# Side-chain changes in a nanobody against RelE

The target is the addiction module toxin RelE from the Parcubacteria group.

Target sequence: MSFQLFYTQQSRKDLAGFDKKQVIQILNKLEFFINQRSPLKYAKPLTGPLKGLFRFRIGDFRAIFHKNTNNKITILTILTIKQRKDLY

Starting nanobody, numbered sequentially along the chain: EVQLVESGGGLVQPGGSLRLSCAASGFTFSDYMMSWVRQAPGKGLEWVSYIYVDGGITNYADSVKGRFTISRDNSKNTLYLQMNSLRAEDTASYYCARVSFDEYTYDVWGQGTLVTVSS

This is the structural model for those sequences.
Amino acid sequence: MSFQLFYTQQSRKDLAGFDKKQVIQILNKLEFFINQRSPLKYAKPLTGPLKGLFRFRIGDFRAIFHKNTNNKITILTILTIKQRKDLY
Amino acid sequence: EVQLVESGGGLVQPGGSLRLSCAASGFTFSDYMMSWVRQAPGKGLEWVSYIYVDGGITNYADSVKGRFTISRDNSKNTLYLQMNSLRAEDTASYYCARVSFDEYTYDVWGQGTLVTVSS
């Protein structure tokens, strides 16, 4: 089973709103997840309004993604990256 | 004012088709993932379908897969649901909803449009 990451225009726009250290942290962690034997073990399947989508947690960030498997290749498409709501 | 207004509901025979529309205003429609949600008489809310911001990713409840098609036209700020091969169990009020990734919920709802499938 092979896994690949793709980033939508919206997720790239989201990344552009974070500082350089945060972007590096996010990209490195996403690459780490997909290089594991079972990348989806690090993901939470979403329910309710987002049923069928998944989430990676990266420190204070959440990456929401769509999973599509075709011919033993699984593409994880990052749809949005949000920083966890703080008390501010 | 952020608004979603559904239209296109009505009475249709089993096996028939309807196309629902949802007109969006007061926000940048192309920035938001959208959903259709329905509520049958006397029942709770049932998610029907969602569509990503650019229309490139869609998903459907098993009960409607293959019969319903969600689409959007970002130039017209409009969400659509094409409903084919309608069944009595599709009778419901159909709501257009804006998805919030921050809370994993719907933060804006329309008032709904009634679809009745009956002979």

All structures here are modeled, and every effect on binding is a prediction drawn from them, not a measurement.

Round 1. D102Q is predicted to improve binding greatly. In the binder's CDR3, D102 rests against target K85, whereas Q102 lies against target D86 and L87. Glutamine is polar but uncharged, which may make it an easier neighbor for the acidic D86. Q102 is carried forward.

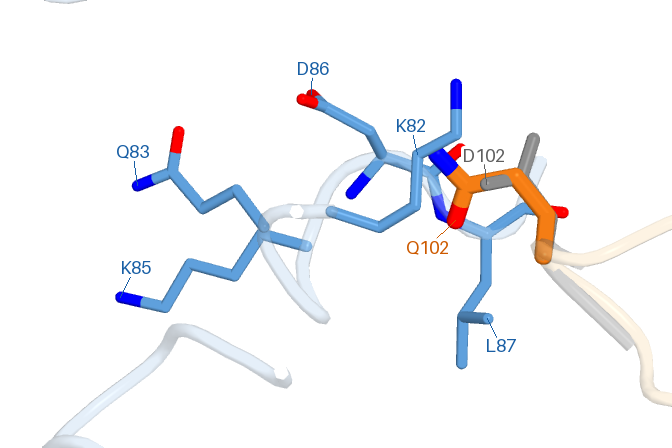
Binder change D102Q near target K85, D86 and L87, with the old side chain gray, the new one orange and target residues blue. In every panel, a dashed line is a polar contact in that particular model; the text counts only contacts that most of the models share.

Round 2. For Y52N with Y104I, the prediction is much poorer binding. Y52, in CDR2, packs against target T8 and L79 and hydrogen-bonds to T8 and the L79 backbone, while Y104, in CDR3, touches target L50. The variant cannot be placed reliably, so its contacts are unknown and the two changes cannot be separated. The incumbent stays.

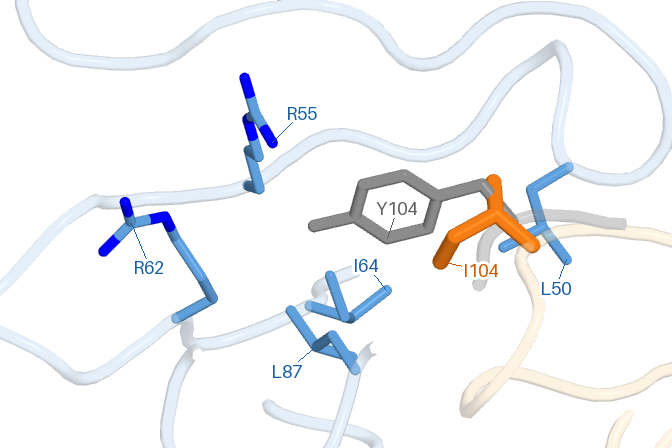
Binder change Y104I near target L50, R55, R62 and I64.

Round 3. Relative to the incumbent, Y52R is expected to make a far poorer binder, and it is dropped. No dependable bound structure emerges. Arginine can donate hydrogen bonds, but a flexible, charged chain is probably a poor substitute for a flat ring against target T8 and L79.

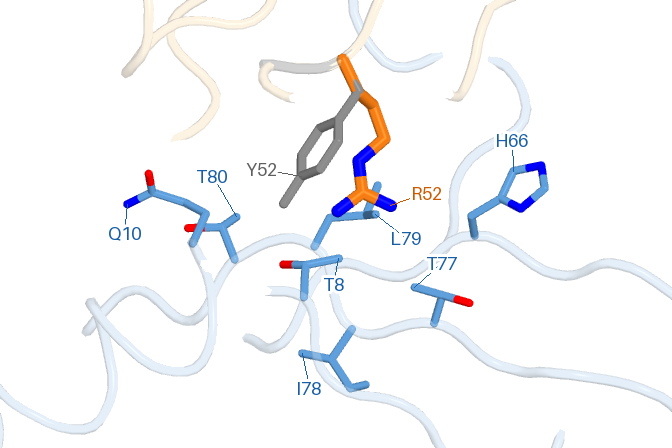
Binder change Y52R, laid onto the earlier design's pose, near target T8, Q10 and L79.

Round 4. Y50L with V99P is computed to be strongly affinity-reducing. Y50, in CDR2, hydrogen-bonds to the backbone of target K51 and leans on L53, while V99, in CDR3, covers P49 and L50 of the same target loop. Leucine cannot make that side-chain hydrogen bond and proline constrains the backbone, but the variant's placement is too uncertain to show which matters. Neither change is kept.

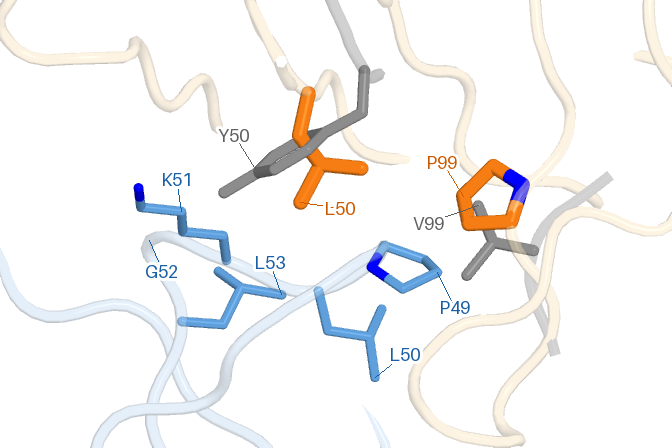
Binder changes Y50L and V99P beside the target loop from P49 to L53.

Round 5. With Y52I, the binder likely ranks far below the incumbent. Isoleucine still reaches target L79, but loses the T8 contact and tyrosine's hydrogen bonds. Elsewhere, binder M33, I57 and F101 lose contact with target L50, L79 and K82, respectively, although F101 gains L53. Hydrophobic contact alone appears insufficient at position 52, and the tyrosine stays.

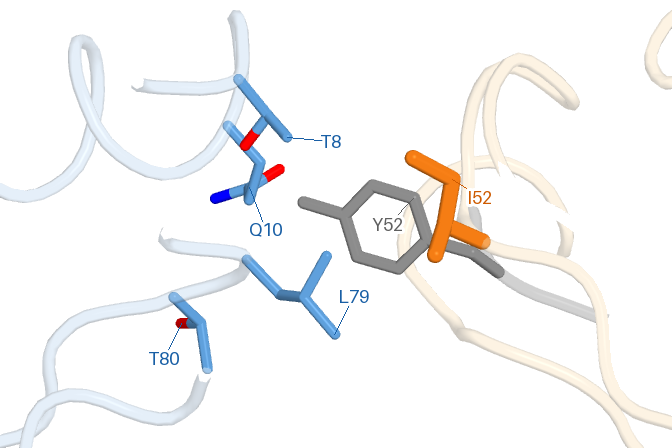
Binder change Y52I near target T8, Q10, L79 and T80.

Round 6. As a variant of the incumbent, Y52L with Q102I is predicted to be a much weaker binder. Y52's bonds to target T8 and L79 require a polar group that leucine lacks, and Q102's place beside target D86 and L87 passes to a nonpolar residue. The new contacts cannot be read from so uncertain a model, and the pair is discarded.

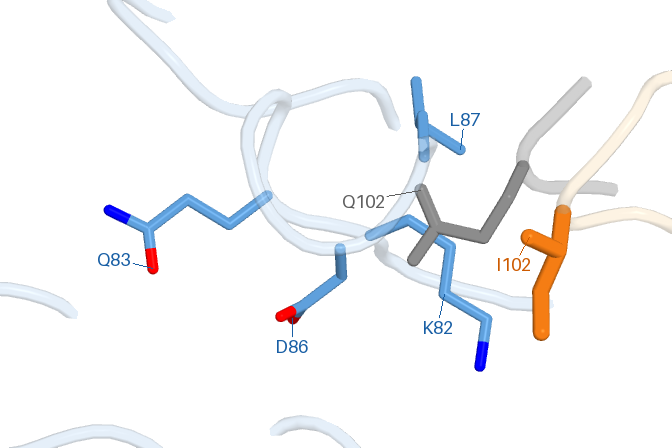
Binder change Q102I near target K82, Q83, D86 and L87.

Round 7. Modeling of V53I with Y104S indicates severely impaired binding. In CDR2, I53 packs against target Q10, which valine only grazes, but S104 merely brushes target P49 and L50, where tyrosine sat against L50. A salt bridge from binder D31 to target K13 also disappears, as does F101's contact with target K82. Shrinking residue 104 may cost more than enlarging residue 53 returns, though neither is tested alone. Neither is retained.

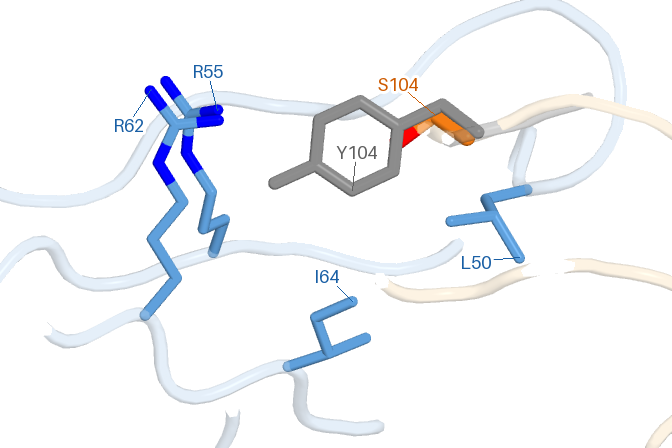
Binder change Y104S near target L50, R55, R62 and I64.

Round 8. For Y50E, the computed result is much poorer binding, with no trustworthy placement on the target. The change removes the ring that contacts target L53 and the hydroxyl that can donate to the K51 backbone. A carboxylate probably suits neither role, despite the nearby lysine. The incumbent stands.

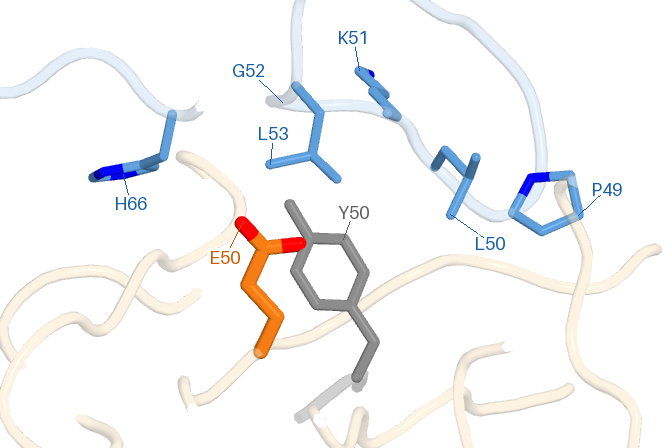
Binder change Y50E near target L50, K51, G52 and L53.

Round 9. Relative to the incumbent, Y104E with T105S makes a better predicted binder. E104 keeps tyrosine's contact with target L50 and adds salt bridges to R55 and R62 on the target's strands. CDR3 residue 105 only skims target P49, before and after. Binder Q102 gains a backbone hydrogen bond to target R62 and contact with K85, while V99 leaves target L50. Charge pairing is the likeliest explanation, although the serine's share is not isolated. Both changes are carried forward.

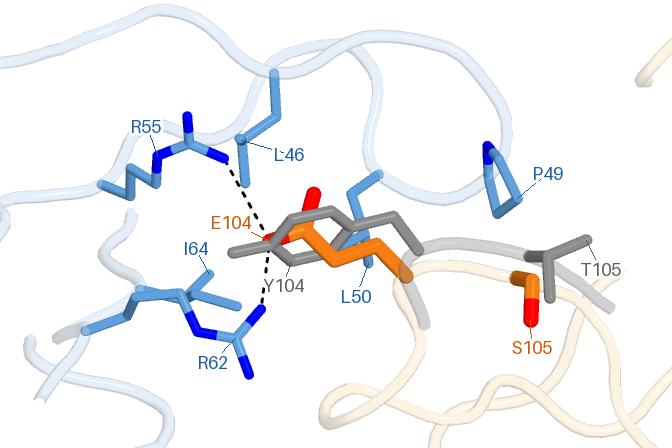
Binder changes Y104E and T105S near target P49, L50, R55 and R62.

Round 10. The reversion Q102D is modeled as strongly affinity-reducing. In the incumbent, Q102 hydrogen-bonds to the backbone of target Q83 and rests on K85. Aspartate loses both interactions, while keeping the backbone bond to target R62 and adding a salt bridge to it. The added bridge apparently does not replace the longer amide's reach and ability to donate a hydrogen bond. Q102 stays.

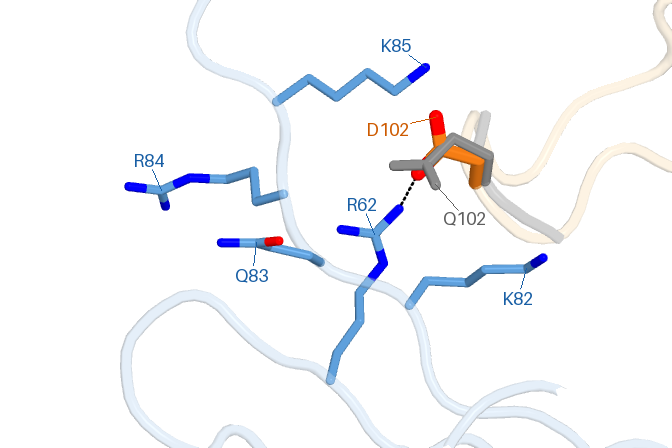
Binder change Q102D near target R62, Q83 and K85.

Round 11. With F101L and Q102E, the binder likely ranks far below the incumbent. In CDR3, L101 retains phenylalanine's contacts with target L50, I64 and T80, but not K82. E102 touches K82 and keeps the backbone bond to R62, yet loses Q83 and K85, and the binder's D31 bridge to target K13 breaks. Like aspartate, glutamate lacks the amide donor, though the smaller residue at 101 may also contribute. The pair is dropped.

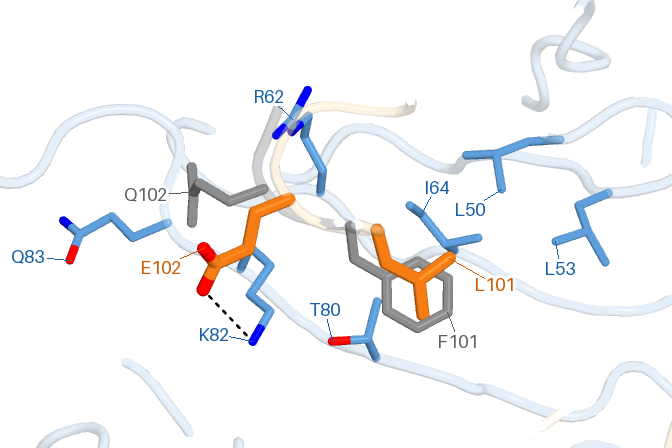
Binder changes F101L and Q102E near target L50, R62, I64, T80, K82 and Q83.

Round 12. As a variant of the incumbent, I57E is expected to bind far more weakly, and it is not kept. I57, in CDR2, lies against H66 and L79 on the target's strands. The variant's binding position is unresolved, but burying a charge against this partly hydrophobic surface is plausibly costly.

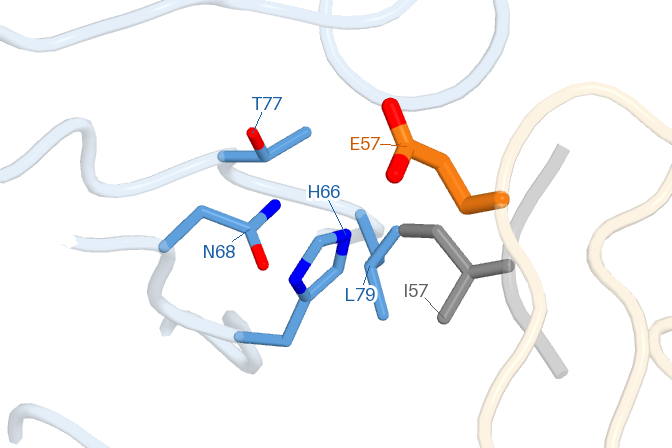
Binder change I57E near target H66, T77 and L79.

Round 13. The model gives Y50F with Q102F greatly impaired binding. F50 keeps target L53 but loses L50 and K51, including the hydrogen bond. F102 spreads over target R62, K82, Q83 and R84 without glutamine's hydrogen bonds. Binder F101 trades target L50 for R62, V99 regains L50, and E104 loses its bridge to R62. The new packing seems not to repay the lost polar interactions, and the incumbent holds.

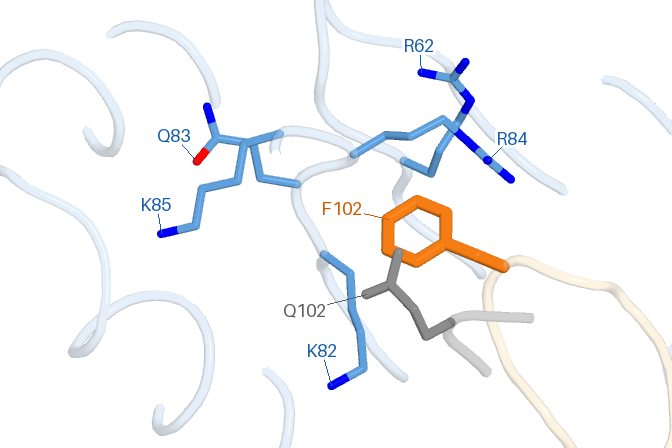
Binder change Q102F near target R62, K82, Q83, R84 and K85.

Round 14. For S105G, the prediction is poorer binding. Serine and glycine both make only marginal contact with target P49, so the contacts do not explain the result. Glycine may loosen CDR3 next to E104. The serine is retained.

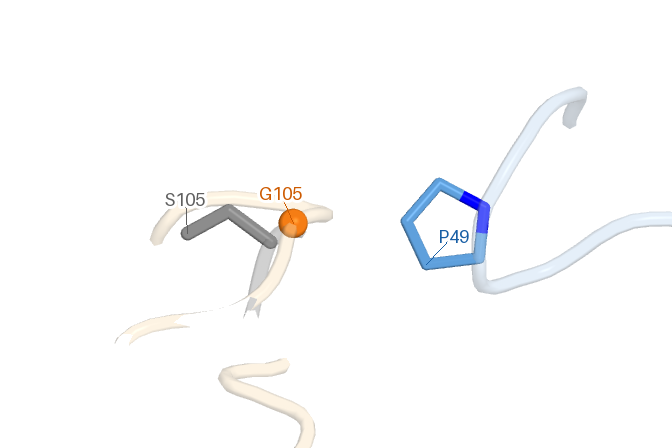
Binder change S105G near target P49.

Round 15. Relative to the incumbent, Y50S with Y52I makes a far poorer predicted binder. S50 gives up target L50, K51 and L53 and only grazes P49, while I52 keeps L79 packing but no hydrogen bonds. Binder M33 leaves target L50, and I57 shifts from target L79 to T77. Both tyrosines stay, as their replacements seem too small to hold these neighboring patches.

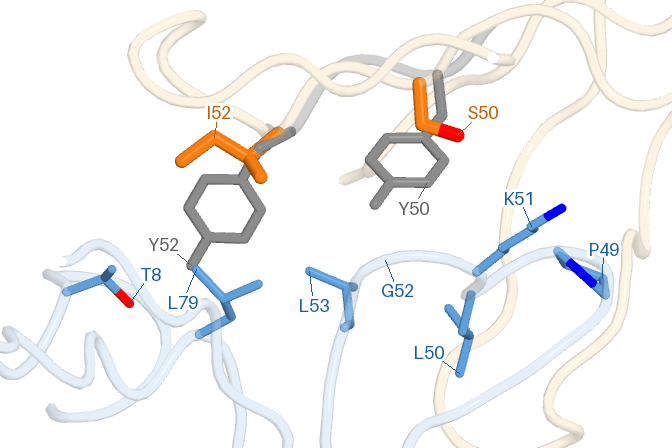
Binder changes Y52I and Y50S near target T8, L79 and the loop from P49 to L53.

Round 16. Y50W with V53Q is computed to be affinity-enhancing. W50 preserves the hydrogen bond to the target K51 backbone and the L53 contact, though not tyrosine's packing against L50 and K51. Q53 packs against and hydrogen-bonds to Q10 on a target helix, which valine scarcely reaches. Binder framework residue W47 now meets target K51, F101 gains a backbone bond to target R62, Q102 takes over target K82 from F101, and I57 leaves target L79. Tryptophan's ring NH and glutamine's reach both appear suitable, but the credit cannot be divided. Both changes are carried forward.

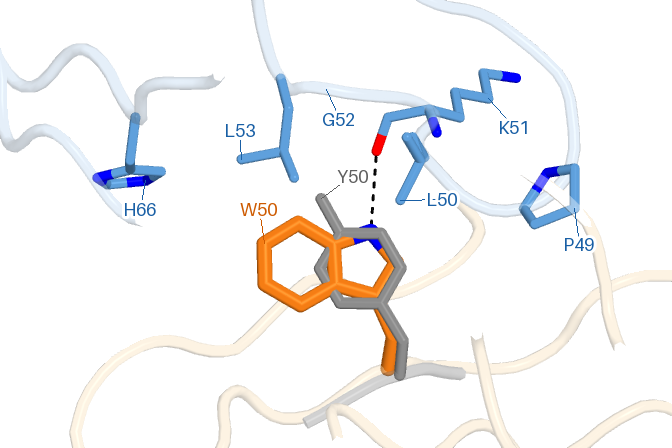
Binder change Y50W near target L50, K51, G52 and L53.

Round 17. With Y52N, the binder likely ranks below the incumbent. N52 touches target L79 but loses T8 and tyrosine's hydrogen bonds, suggesting that polarity without reach is insufficient. The binder also loses the bonds from Q53 to target Q10 and from F101 to R62, and Q102's contact with K82, while I57 gains target T77 and V99 gains L50. Y52 stays.

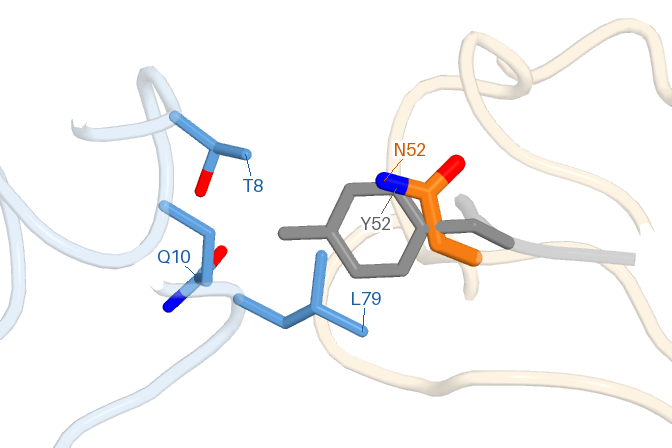
Binder change Y52N near target T8, Q10 and L79.

The best design is that of round 16, which carries Y50W, V53Q, D102Q, Y104E and T105S. It is predicted to bind far better than the starting nanobody, with a confidently modeled interface.

Final sequence: EVQLVESGGGLVQPGGSLRLSCAASGFTFSDYMMSWVRQAPGKGLEWVSWIYQDGGITNYADSVKGRFTISRDNSKNTLYLQMNSLRAEDTASYYCARVSFQEESYDVWGQGTLVTVSS

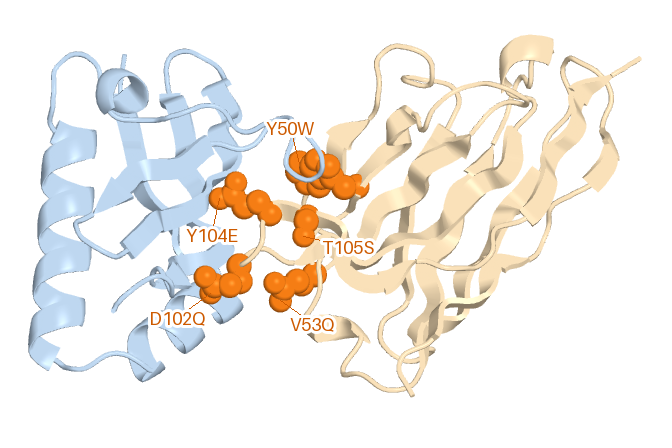
The final complex, with the target pale blue, the binder pale orange and side chains that differ from the start as orange spheres.

In CDR2, the predictions favor aromatic side chains that also donate hydrogen bonds: tyrosine at 52 for target T8 and L79, and tryptophan or tyrosine at 50 for the K51 backbone and L53. They also favor hydrophobic isoleucine at 57 against target H66 and, as part of a paired change, glutamine at 53 reaching target Q10.

In CDR3, they favor neutral glutamine at 102 for target Q83 and K85, and glutamate at 104, introduced with S105, facing target R55 and R62. F101 covers target L50, I64 and T80, although it is never changed alone. Binder M33, W47, N59 and Y106 complete the hold on the target's P49 to L53 loop.

The predictions disfavor nonaromatic residues at 50 and 52, glycine at 105, and acidic residues at 57 and 102. Designs with nonpolar residues at 102 also fare poorly, though only in combination with other changes. Negative charge appears useful at 104, where it meets both target arginines, but not as a general addition to the interface.